Q: The target is the bacterial FdxN element excision controlling factor protein: MDKLNHYRKIIHQILVPYSQIIYNNADIQNRLAFDPQNDQYLVISEGWQQNQRYHDCLIHLEIINEKIWVQCDNTEDGITKELLSAGIAKEDIVLGFHEPKIRQYTGFAVA

The starting binder is an antibody Fv, numbered sequentially along each chain: VH: QVQLVQSGAEVKKPGASVKVSCKASGYTFTKFFIHWVRQAPGQGLEWMGYIFIKKAGTKYNEKFKGKATMTSDTSASTAYMELSSLRSDDTAVYYCARSGMKLLAFDYWGQGTTVTVSS VL: DIVMTQSPSTLSASVGDRVTITCKASQSIEFFLAWYQQKPGKAPKLLISDADTLQSGVPSRFSGSGSGTEFTLTISSLQPDDFATYFCQQTLSRLWTFGQGTKLEIK

Structure prediction before any mutation:
Amino acid sequence: MDKLNHYRKIIHQILVPYSQIIYNNADIQNRLAFDPQNDQYLVISEGWQQNQRYHDCLIHLEIINEKIWVQCDNTEDGITKELLSAGIAKEDIVLGFHEPKIRQYTGFAVA
Amino acid sequence: QVQLVQSGAEVKKPGASVKVSCKASGYTFTKFFIHWVRQAPGQGLEWMGYIFIKKAGTKYNEKFKGKATMTSDTSASTAYMELSSLRSDDTAVYYCARSGMKLLAFDYWGQGTTVTVSS
Amino acid sequence: DIVMTQSPSTLSASVGDRVTITCKASQSIEFFLAWYQQKPGKAPKLLISDADTLQSGVPSRFSGSGSGTEFTLTISSLQPDDFATYFCQQTLSRLWTFGQGTKLEIK
Repeated sequence: MDKLNHYRKIIHQILVPYSQIIYNNADIQNRLAFDPQNDQYLVISEGWQQNQRYHDCLIHLEIINEKIWVQCDNTEDGITKELLSAGIAKEDIVLGFHEPKIRQYTGFAVA
Repeated sequence: QVQLVQSGAEVKKPGASVKVSCKASGYTFTKFFIHWVRQAPGQGLEWMGYIFIKKAGTKYNEKFKGKATMTSDTSASTAYMELSSLRSDDTAVYYCARSGMKLLAFDYWGQGTTVTVSS
Repeated sequence: DIVMTQSPSTLSASVGDRVTITCKASQSIEFFLAWYQQKPGKAPKLLISDADTLQSGVPSRFSGSGSGTEFTLTISSLQPDDFATYFCQQTLSRLWTFGQGTKLEIK
């Protein structure tokens, strides 16, 4: 399995479990929106809480130039730790939610 | 070492209820799902539902909605399943099993609890 | 709901045989497929996760393959300890559906 196909498998392994969570107190669920052809991987939290629409991006990963860009991460424990523990090289992870100037100080890739 | 220990066998009359416990040890209880699986005599495995401990969220197989109630006590690291209005065809072995955010398959199972419903 | 269908329902084989059990999903489950072994009076034991990942302590004669809708469990050289019932399970959807089981009997 080449490196990118291995990374795609890891992304699925990490993200699919988030769609399995059911919240006790609300009509809220996490939905997967995957476009593998364009390497777009989203987890959207959506539903209703106290008659108000809840709709938010929980996680947005994409592959750009052979690196995994973390475009959005609203998880409690952080998705980057899961990527590292699953064996994705630190130099292949970009914290896309940081402005470019800040990325050089994170220890991850800048682009 | 991860362990799930279930309460002992139960013999019940039709119309009664039963509450089966599943005590977890050896891992962070709140980070995992606890599933319940039924196996009637000579039959296969039938998923009944789960509780995701951290959020106390439950999902039931539609077949068991209204029959089974799944709860937990995080201070005791214990999950529970209650079956109500028991009938003779509820006679089965009931297993608890865990899954997690890193492995969705059921890597550890309780030893099973036999529930026998007879008049 | 994703329906998991195993074949064969019963398989008779001898020690030393190579055996293959098939599991089909009614729609794609990618690689989210697990295999379990169950002996009489015991809880199921996880053998393989994610279609092909052998669990710790499981003998290397067990292997899994497949993706999408069709999956196989292979035992390369059957041992006496391997006579049991085997279940597949999809782990993609929230319903964690099991196949109906395959009983592997001594010939």

Where do they meet?

A: The light-chain loops cover a helical stretch of the target from Lys9 to Gln20. The heavy-chain loops take its end and the following loop, including target Ile21, Ile22 and Tyr23. Both chains meet at target Gln20. All structures and binding effects here are predictions, not experimental findings.

Q: What does tyrosine in place of heavy-chain Lys55 do?

A: The lysine, in CDR-H2, rests against target Tyr23. The edit is predicted to strengthen binding greatly and sets the baseline, the best design so far. Tyrosine contacts target Ile21 as well as Tyr23, and its backbone hydrogen-bonds to that of target Asn24. A ring probably suits this hydrophobic patch.

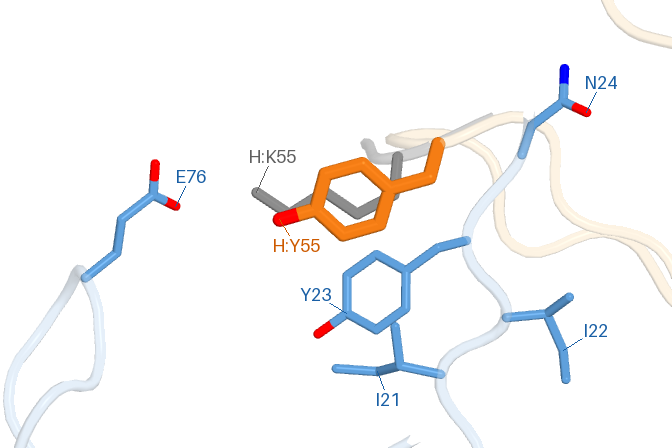
Tyrosine (orange) in place of heavy-chain Lys55 (gray), with target Ile21, Tyr23, Asn24 and Glu76 in blue. Here and below, any dashes link polar atoms that lie close in one sampled model; the discussion ignores those that don't recur across predictions.

Q: And isoleucine in place of heavy-chain Tyr55, with asparagine in place of light-chain Phe31?

A: The tyrosine holds the target loop, while the CDR-L1 phenylalanine lies on target Lys9, His12 and Gln13. This round ranks far worse, and no reliable pose emerges. Losing either ring could be responsible.

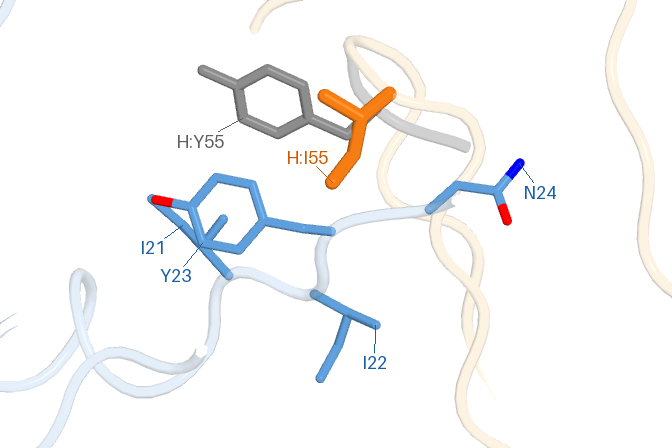
Isoleucine in place of heavy-chain Tyr55, overlaid on the baseline pose by target Ile21 to Asn24.

Q: What about just leucine in place of heavy-chain Tyr55?

A: Without the ring that covers target Ile21 and Tyr23, the design comes out far behind in the prediction. Its placement is uncertain, but hydrophobicity alone seems insufficient here.

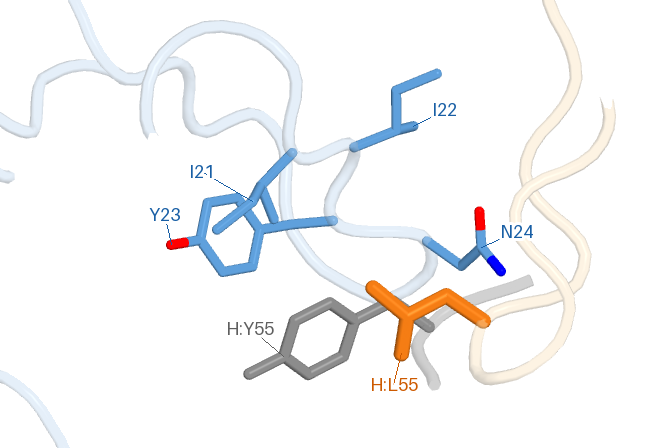
Leucine in place of heavy-chain Tyr55, with target Ile21 to Asn24.

Q: How about tyrosine in place of heavy-chain Phe52 and leucine in place of heavy-chain Phe106?

A: The first, in CDR-H2, touches target Ile21; the second, in CDR-H3, has no lasting target contact. The pair is predicted to improve binding and joins the baseline. Contacts at both positions stay the same, but heavy-chain Leu104 gains target Val16 and Gln20, and the backbone of light-chain Thr91 hydrogen-bonds to that glutamine. The loops may settle more snugly, though neither edit can take sole credit.

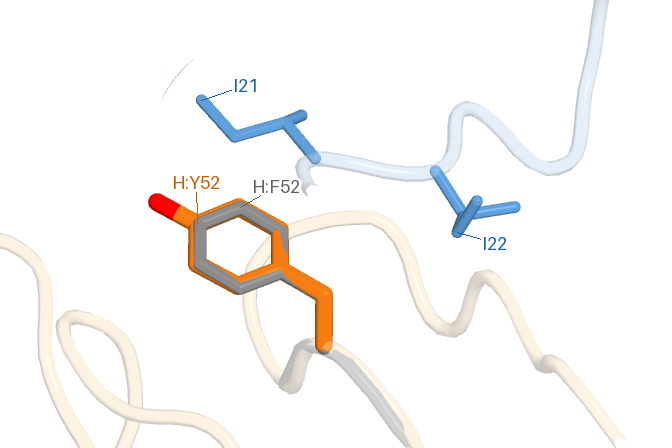
Tyrosine in place of heavy-chain Phe52, beside target Ile21 and Ile22.

Q: And tryptophan in place of heavy-chain Gly57, with threonine in place of heavy-chain Leu104?

A: The CDR-H2 glycine grazes target Ile22 to Asn24, and the CDR-H3 leucine contacts target Val16, Pro17 and Gln20. Predicted binding weakens sharply. The antibody adopts a different pose, with tryptophan against target Tyr23, Ala26, Ile28, Gln49 and Tyr54, and threonine hardly reaching target Pro17. Added bulk, lost hydrophobic contact or both may displace it.

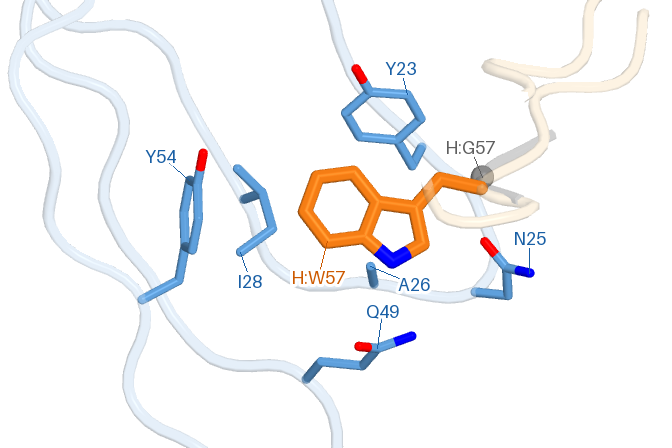
Tryptophan in place of heavy-chain Gly57, with the baseline overlaid on the new pose near target Tyr23, Ile28, Gln49 and Tyr54.

Q: What about asparagine in place of heavy-chain Gly57, alone?

A: Though the glycine only skims the target loop, this ranks far worse, with no dependable pose. The position may lack room for a side chain or need glycine's backbone freedom.

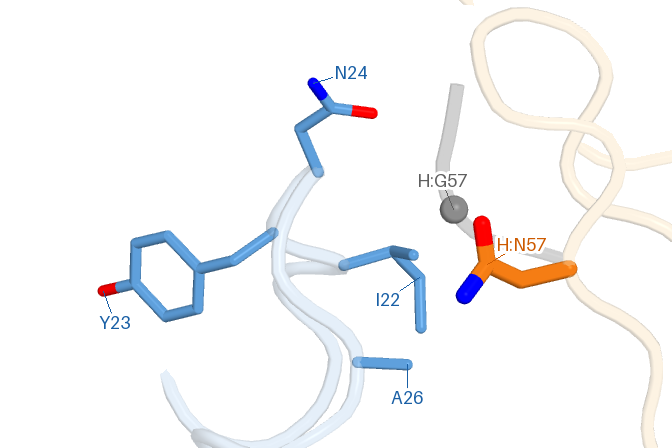
Asparagine in place of heavy-chain Gly57, near target Ile22, Tyr23 and Asn24.

Q: And asparagine in place of heavy-chain Tyr55, plus threonine in place of light-chain Leu92?

A: The tyrosine covers target Ile21 and Tyr23. The CDR-L3 leucine touches target Val16, and its backbone hydrogen-bonds to target Gln20. The edits are predicted to impair binding severely, leaving the pose unresolved. Both shrink hydrophobic surface, a plausible cause.

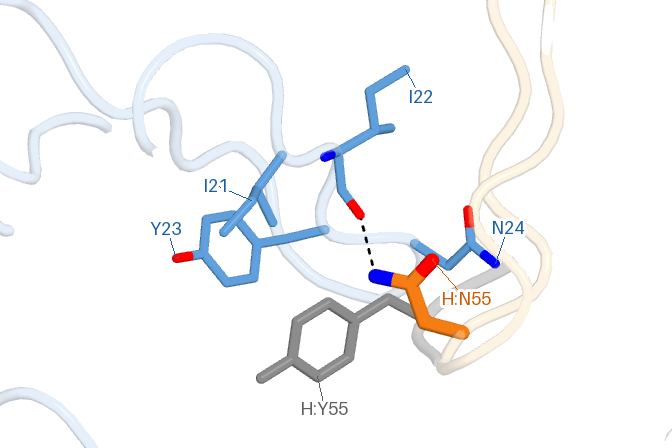
Asparagine in place of heavy-chain Tyr55, with target Ile21 to Asn24.

Q: What follows from glycine in place of heavy-chain Met101 and arginine in place of light-chain Ser93?

A: The CDR-H3 methionine nestles against target Pro17, Tyr18 and Ile21, and the CDR-L3 serine's backbone hydrogen-bonds to target Gln20. This round falls far behind in the prediction. Glycine makes no stable contact, and arginine only brushes that glutamine. Uncovering the hydrophobic patch probably hurts, as may losing the bond.

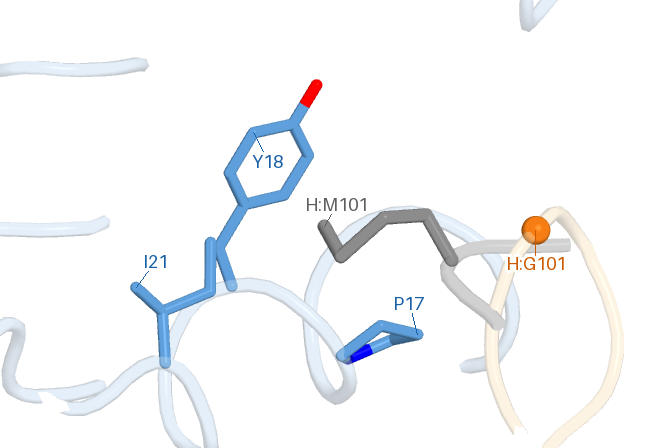
Glycine in place of heavy-chain Met101, with target Pro17, Tyr18 and Ile21.

Q: And threonine in place of light-chain Leu95, with arginine in place of light-chain Trp96?

A: Both sit in CDR-L3. The leucine has no persistent target contact, while the tryptophan leans on and hydrogen-bonds to target Gln20. The pair ranks better and enters the baseline. Arginine keeps the hydrogen bond, and threonine stays off the target. Heavy-chain Leu104 loses target Val16, and light-chain Glu30 loses its bond to target His12, so the contacts do not explain the gain.

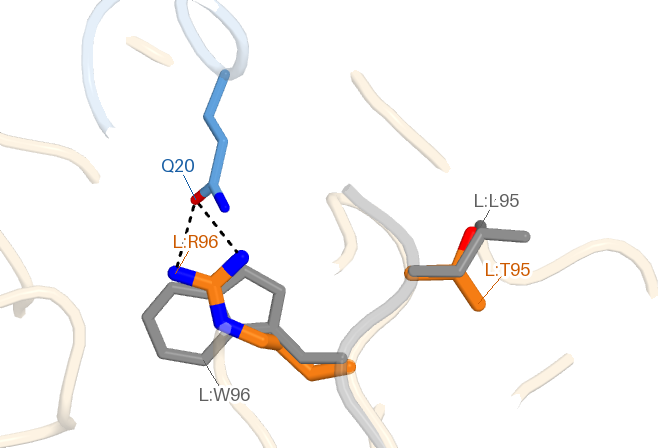
Arginine in place of light-chain Trp96 and threonine in place of light-chain Leu95, with target Gln20.

Q: What does tryptophan in place of heavy-chain Phe33 do?

A: This CDR-H1 ring meets target Gln20 and Ile21. Predicted binding is about level, so the baseline stands. Tryptophan adds contact with target Pro17 and a hydrogen bond to the backbone of target Gln20, yet phenylalanine apparently suffices.

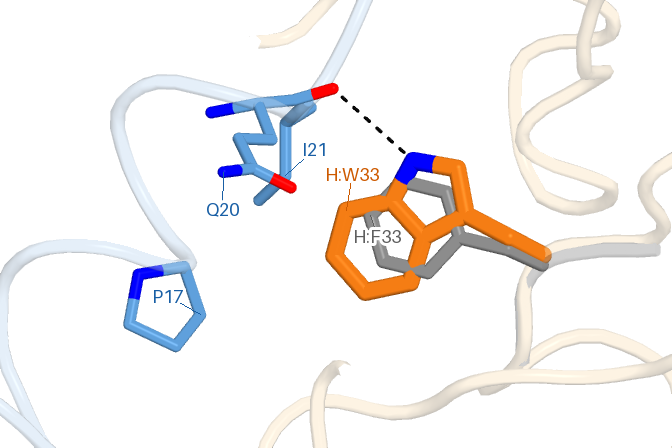
Tryptophan in place of heavy-chain Phe33, by target Pro17, Gln20 and Ile21.

Q: How about tyrosine in place of light-chain Phe31 and glutamate in place of light-chain Arg94?

A: The phenylalanine spans target Lys9, His12 and Gln13. The CDR-L3 arginine touches target Gln20 and hydrogen-bonds to the backbone of target Ser19. The variant ranks worse. Of those target residues, tyrosine keeps only Lys9 and glutamate only Gln20. Heavy-chain Lys59 also leaves target Ile22, and light-chain Asp50 loses its bond to target Gln13. Glutamate cannot donate arginine's hydrogen bond, but either edit may contribute.

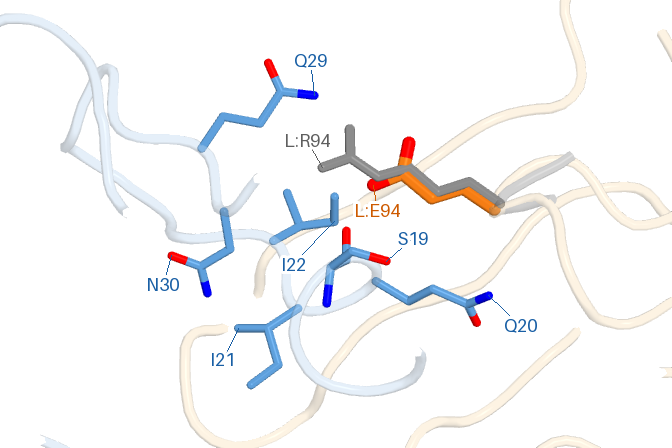
Glutamate in place of light-chain Arg94, near target Ser19, Gln20, Gln29 and Asn30.

Q: And valine in place of heavy-chain Met101, with tyrosine in place of light-chain Glu30?

A: The methionine covers target Pro17, Tyr18 and Ile21; the CDR-L1 glutamate now just grazes target His12. This comes out behind in the prediction. Tyrosine settles on that histidine and light-chain Arg94 hydrogen-bonds to target Gln29, but valine scarcely reaches target Gln13, Pro17 and Ile21. Like glycine, it may be too short.

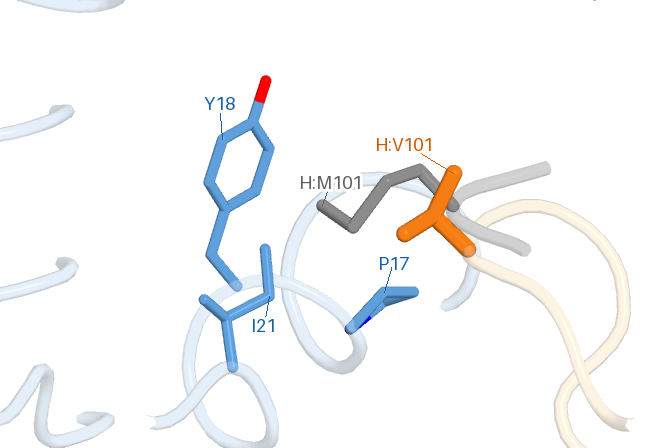
Valine in place of heavy-chain Met101, with target Pro17, Tyr18 and Ile21.

Q: What about glycine in place of heavy-chain Ala56 and phenylalanine in place of light-chain Leu92?

A: The CDR-H2 alanine brushes target Asn24, and the leucine contacts target Val16 and Gln20. The ranking hardly moves, and neither edit is kept. The same contacts persist, suggesting that either hydrophobic side chain can cover target Val16 while the backbone holds target Gln20.

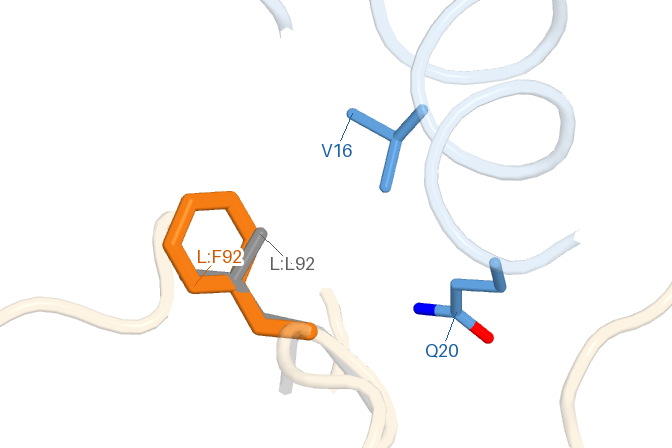
Phenylalanine in place of light-chain Leu92, beside target Val16 and Gln20.

Q: And valine in place of heavy-chain Phe33, with alanine in place of heavy-chain Tyr55?

A: Between them, these rings cover target Gln20, Ile21 and Tyr23. The round is predicted to weaken binding greatly. Valine loses steady contact, alanine merely skims the target loop, and heavy-chain Met101 comes away from target Pro17 and Tyr18. Removing both rings seems to loosen neighbouring contacts too.

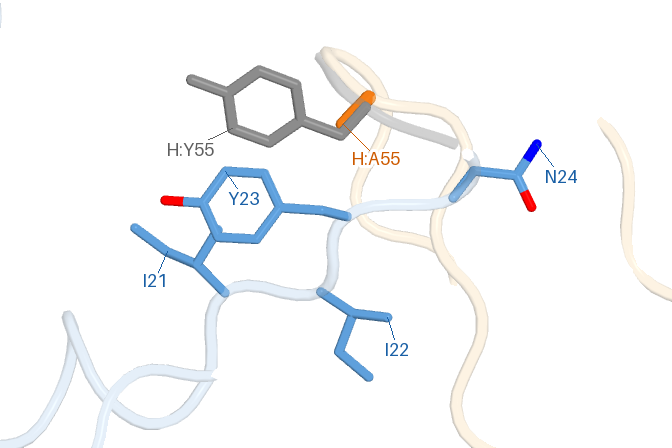
Alanine in place of heavy-chain Tyr55, with target Ile21 to Asn24.

Q: How does arginine in place of heavy-chain Tyr55 fare?

A: The tyrosine engages target Ile21, Tyr23 and Asn24, and replacing it ranks worse. Arginine keeps target Tyr23 and forms a salt bridge with target Glu76, while light-chain Glu30 regains its bond to target His12. These apparently cannot offset losing target Ile21 and the backbone bond to target Asn24.

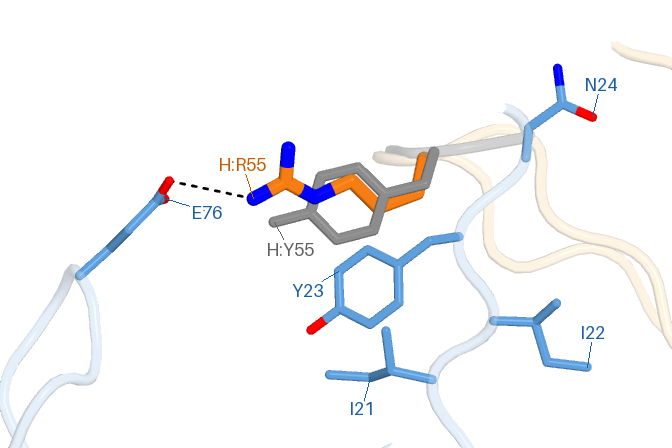
Arginine in place of heavy-chain Tyr55, near target Ile21, Tyr23 and Glu76.

Q: And that same edit plus tyrosine in place of light-chain Phe32?

A: Heavy-chain Tyr55 holds the target loop, and this CDR-L1 phenylalanine lies across target His12, Gln13 and Val16. The pair ranks far worse than the baseline. The arginine and light-chain Glu30 behave as before, and heavy-chain Gly57 gains a backbone bond to target Ile22. The new tyrosine keeps target Val16 and hydrogen-bonds to the backbone of target His12, but no longer rests on that histidine or target Gln13. Light-chain Leu92 also loses target Val16. Since arginine alone costs less, the added hydroxyl probably disturbs the fit.

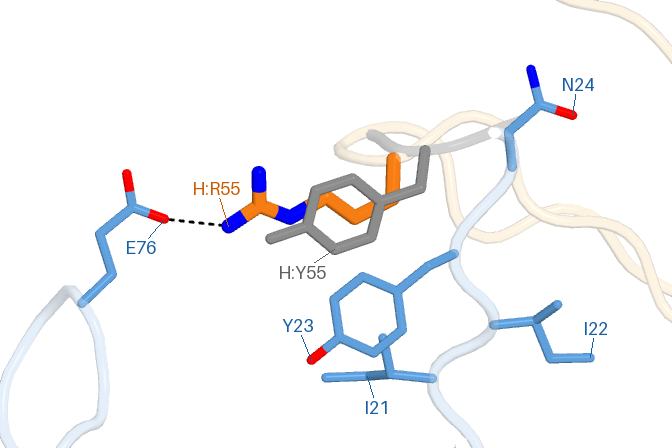
Arginine in place of heavy-chain Tyr55 in the paired variant, near target Ile21, Tyr23 and Glu76.

Q: What about lysine in place of light-chain Arg96?

A: The arginine hydrogen-bonds to target Gln20. The prediction is essentially a tie, so arginine stays. Lysine makes the same contact, suggesting that either long donor serves.

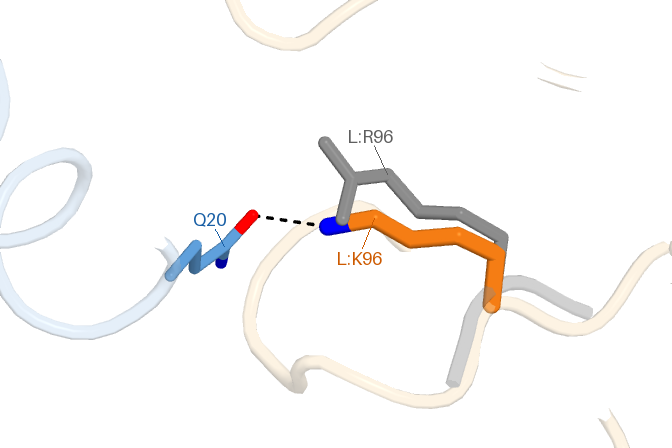
Lysine in place of light-chain Arg96, with target Gln20.

Q: Which design is best overall?

A: It carries heavy-chain Tyr52, Tyr55 and Leu106 with light-chain Thr95 and Arg96. It ranks far better than the start, and its interface is confidently predicted: VH: QVQLVQSGAEVKKPGASVKVSCKASGYTFTKFFIHWVRQAPGQGLEWMGYIYIKYAGTKYNEKFKGKATMTSDTSASTAYMELSSLRSDDTAVYYCARSGMKLLALDYWGQGTTVTVSS VL: DIVMTQSPSTLSASVGDRVTITCKASQSIEFFLAWYQQKPGKAPKLLISDADTLQSGVPSRFSGSGSGTEFTLTISSLQPDDFATYFCQQTLSRTRTFGQGTKLEIK

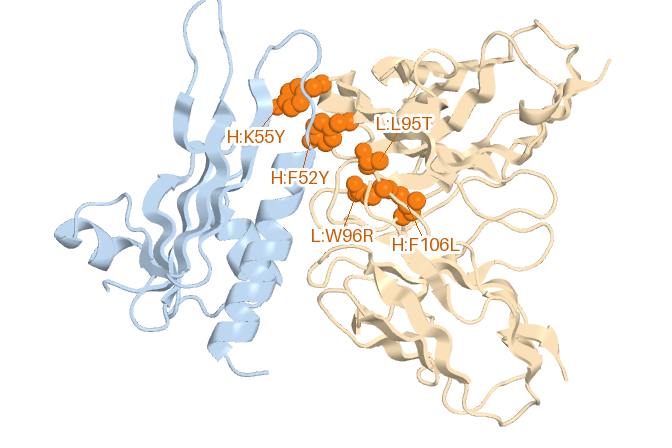
The final complex, with the target pale blue, the binder pale orange and side chains that differ from the start as orange spheres.

Q: What does this target want from a binder?

A: Around target Pro17, Ile21 and Tyr23, the predictions favor broad hydrophobic cover from the heavy chain: tyrosine at 55, methionine's reach at 101, leucine at 104 and rings at 33 and 52. Along the target helix, they favor light-chain Phe31 and Phe32, with leucine or phenylalanine at light-chain 92. Target Gln20 takes hydrogen bonds from the CDR-L3 backbone and from arginine or lysine at light-chain 96, while light-chain Arg94 bonds to target Ser19. Salt bridges from heavy-chain Lys54 to target Glu76 and light-chain Asp52 to target Lys9 flank the site, though no edit tests them.

The predictions argue against replacing heavy-chain Tyr55, enlarging heavy-chain Gly57, shortening heavy-chain Met101 or making the CDR-L1 rings more polar. Several of these preferences rest on paired edits and are less certain. Overall, they favor preserving close hydrophobic contact over trading it for an extra hydrogen bond or salt bridge.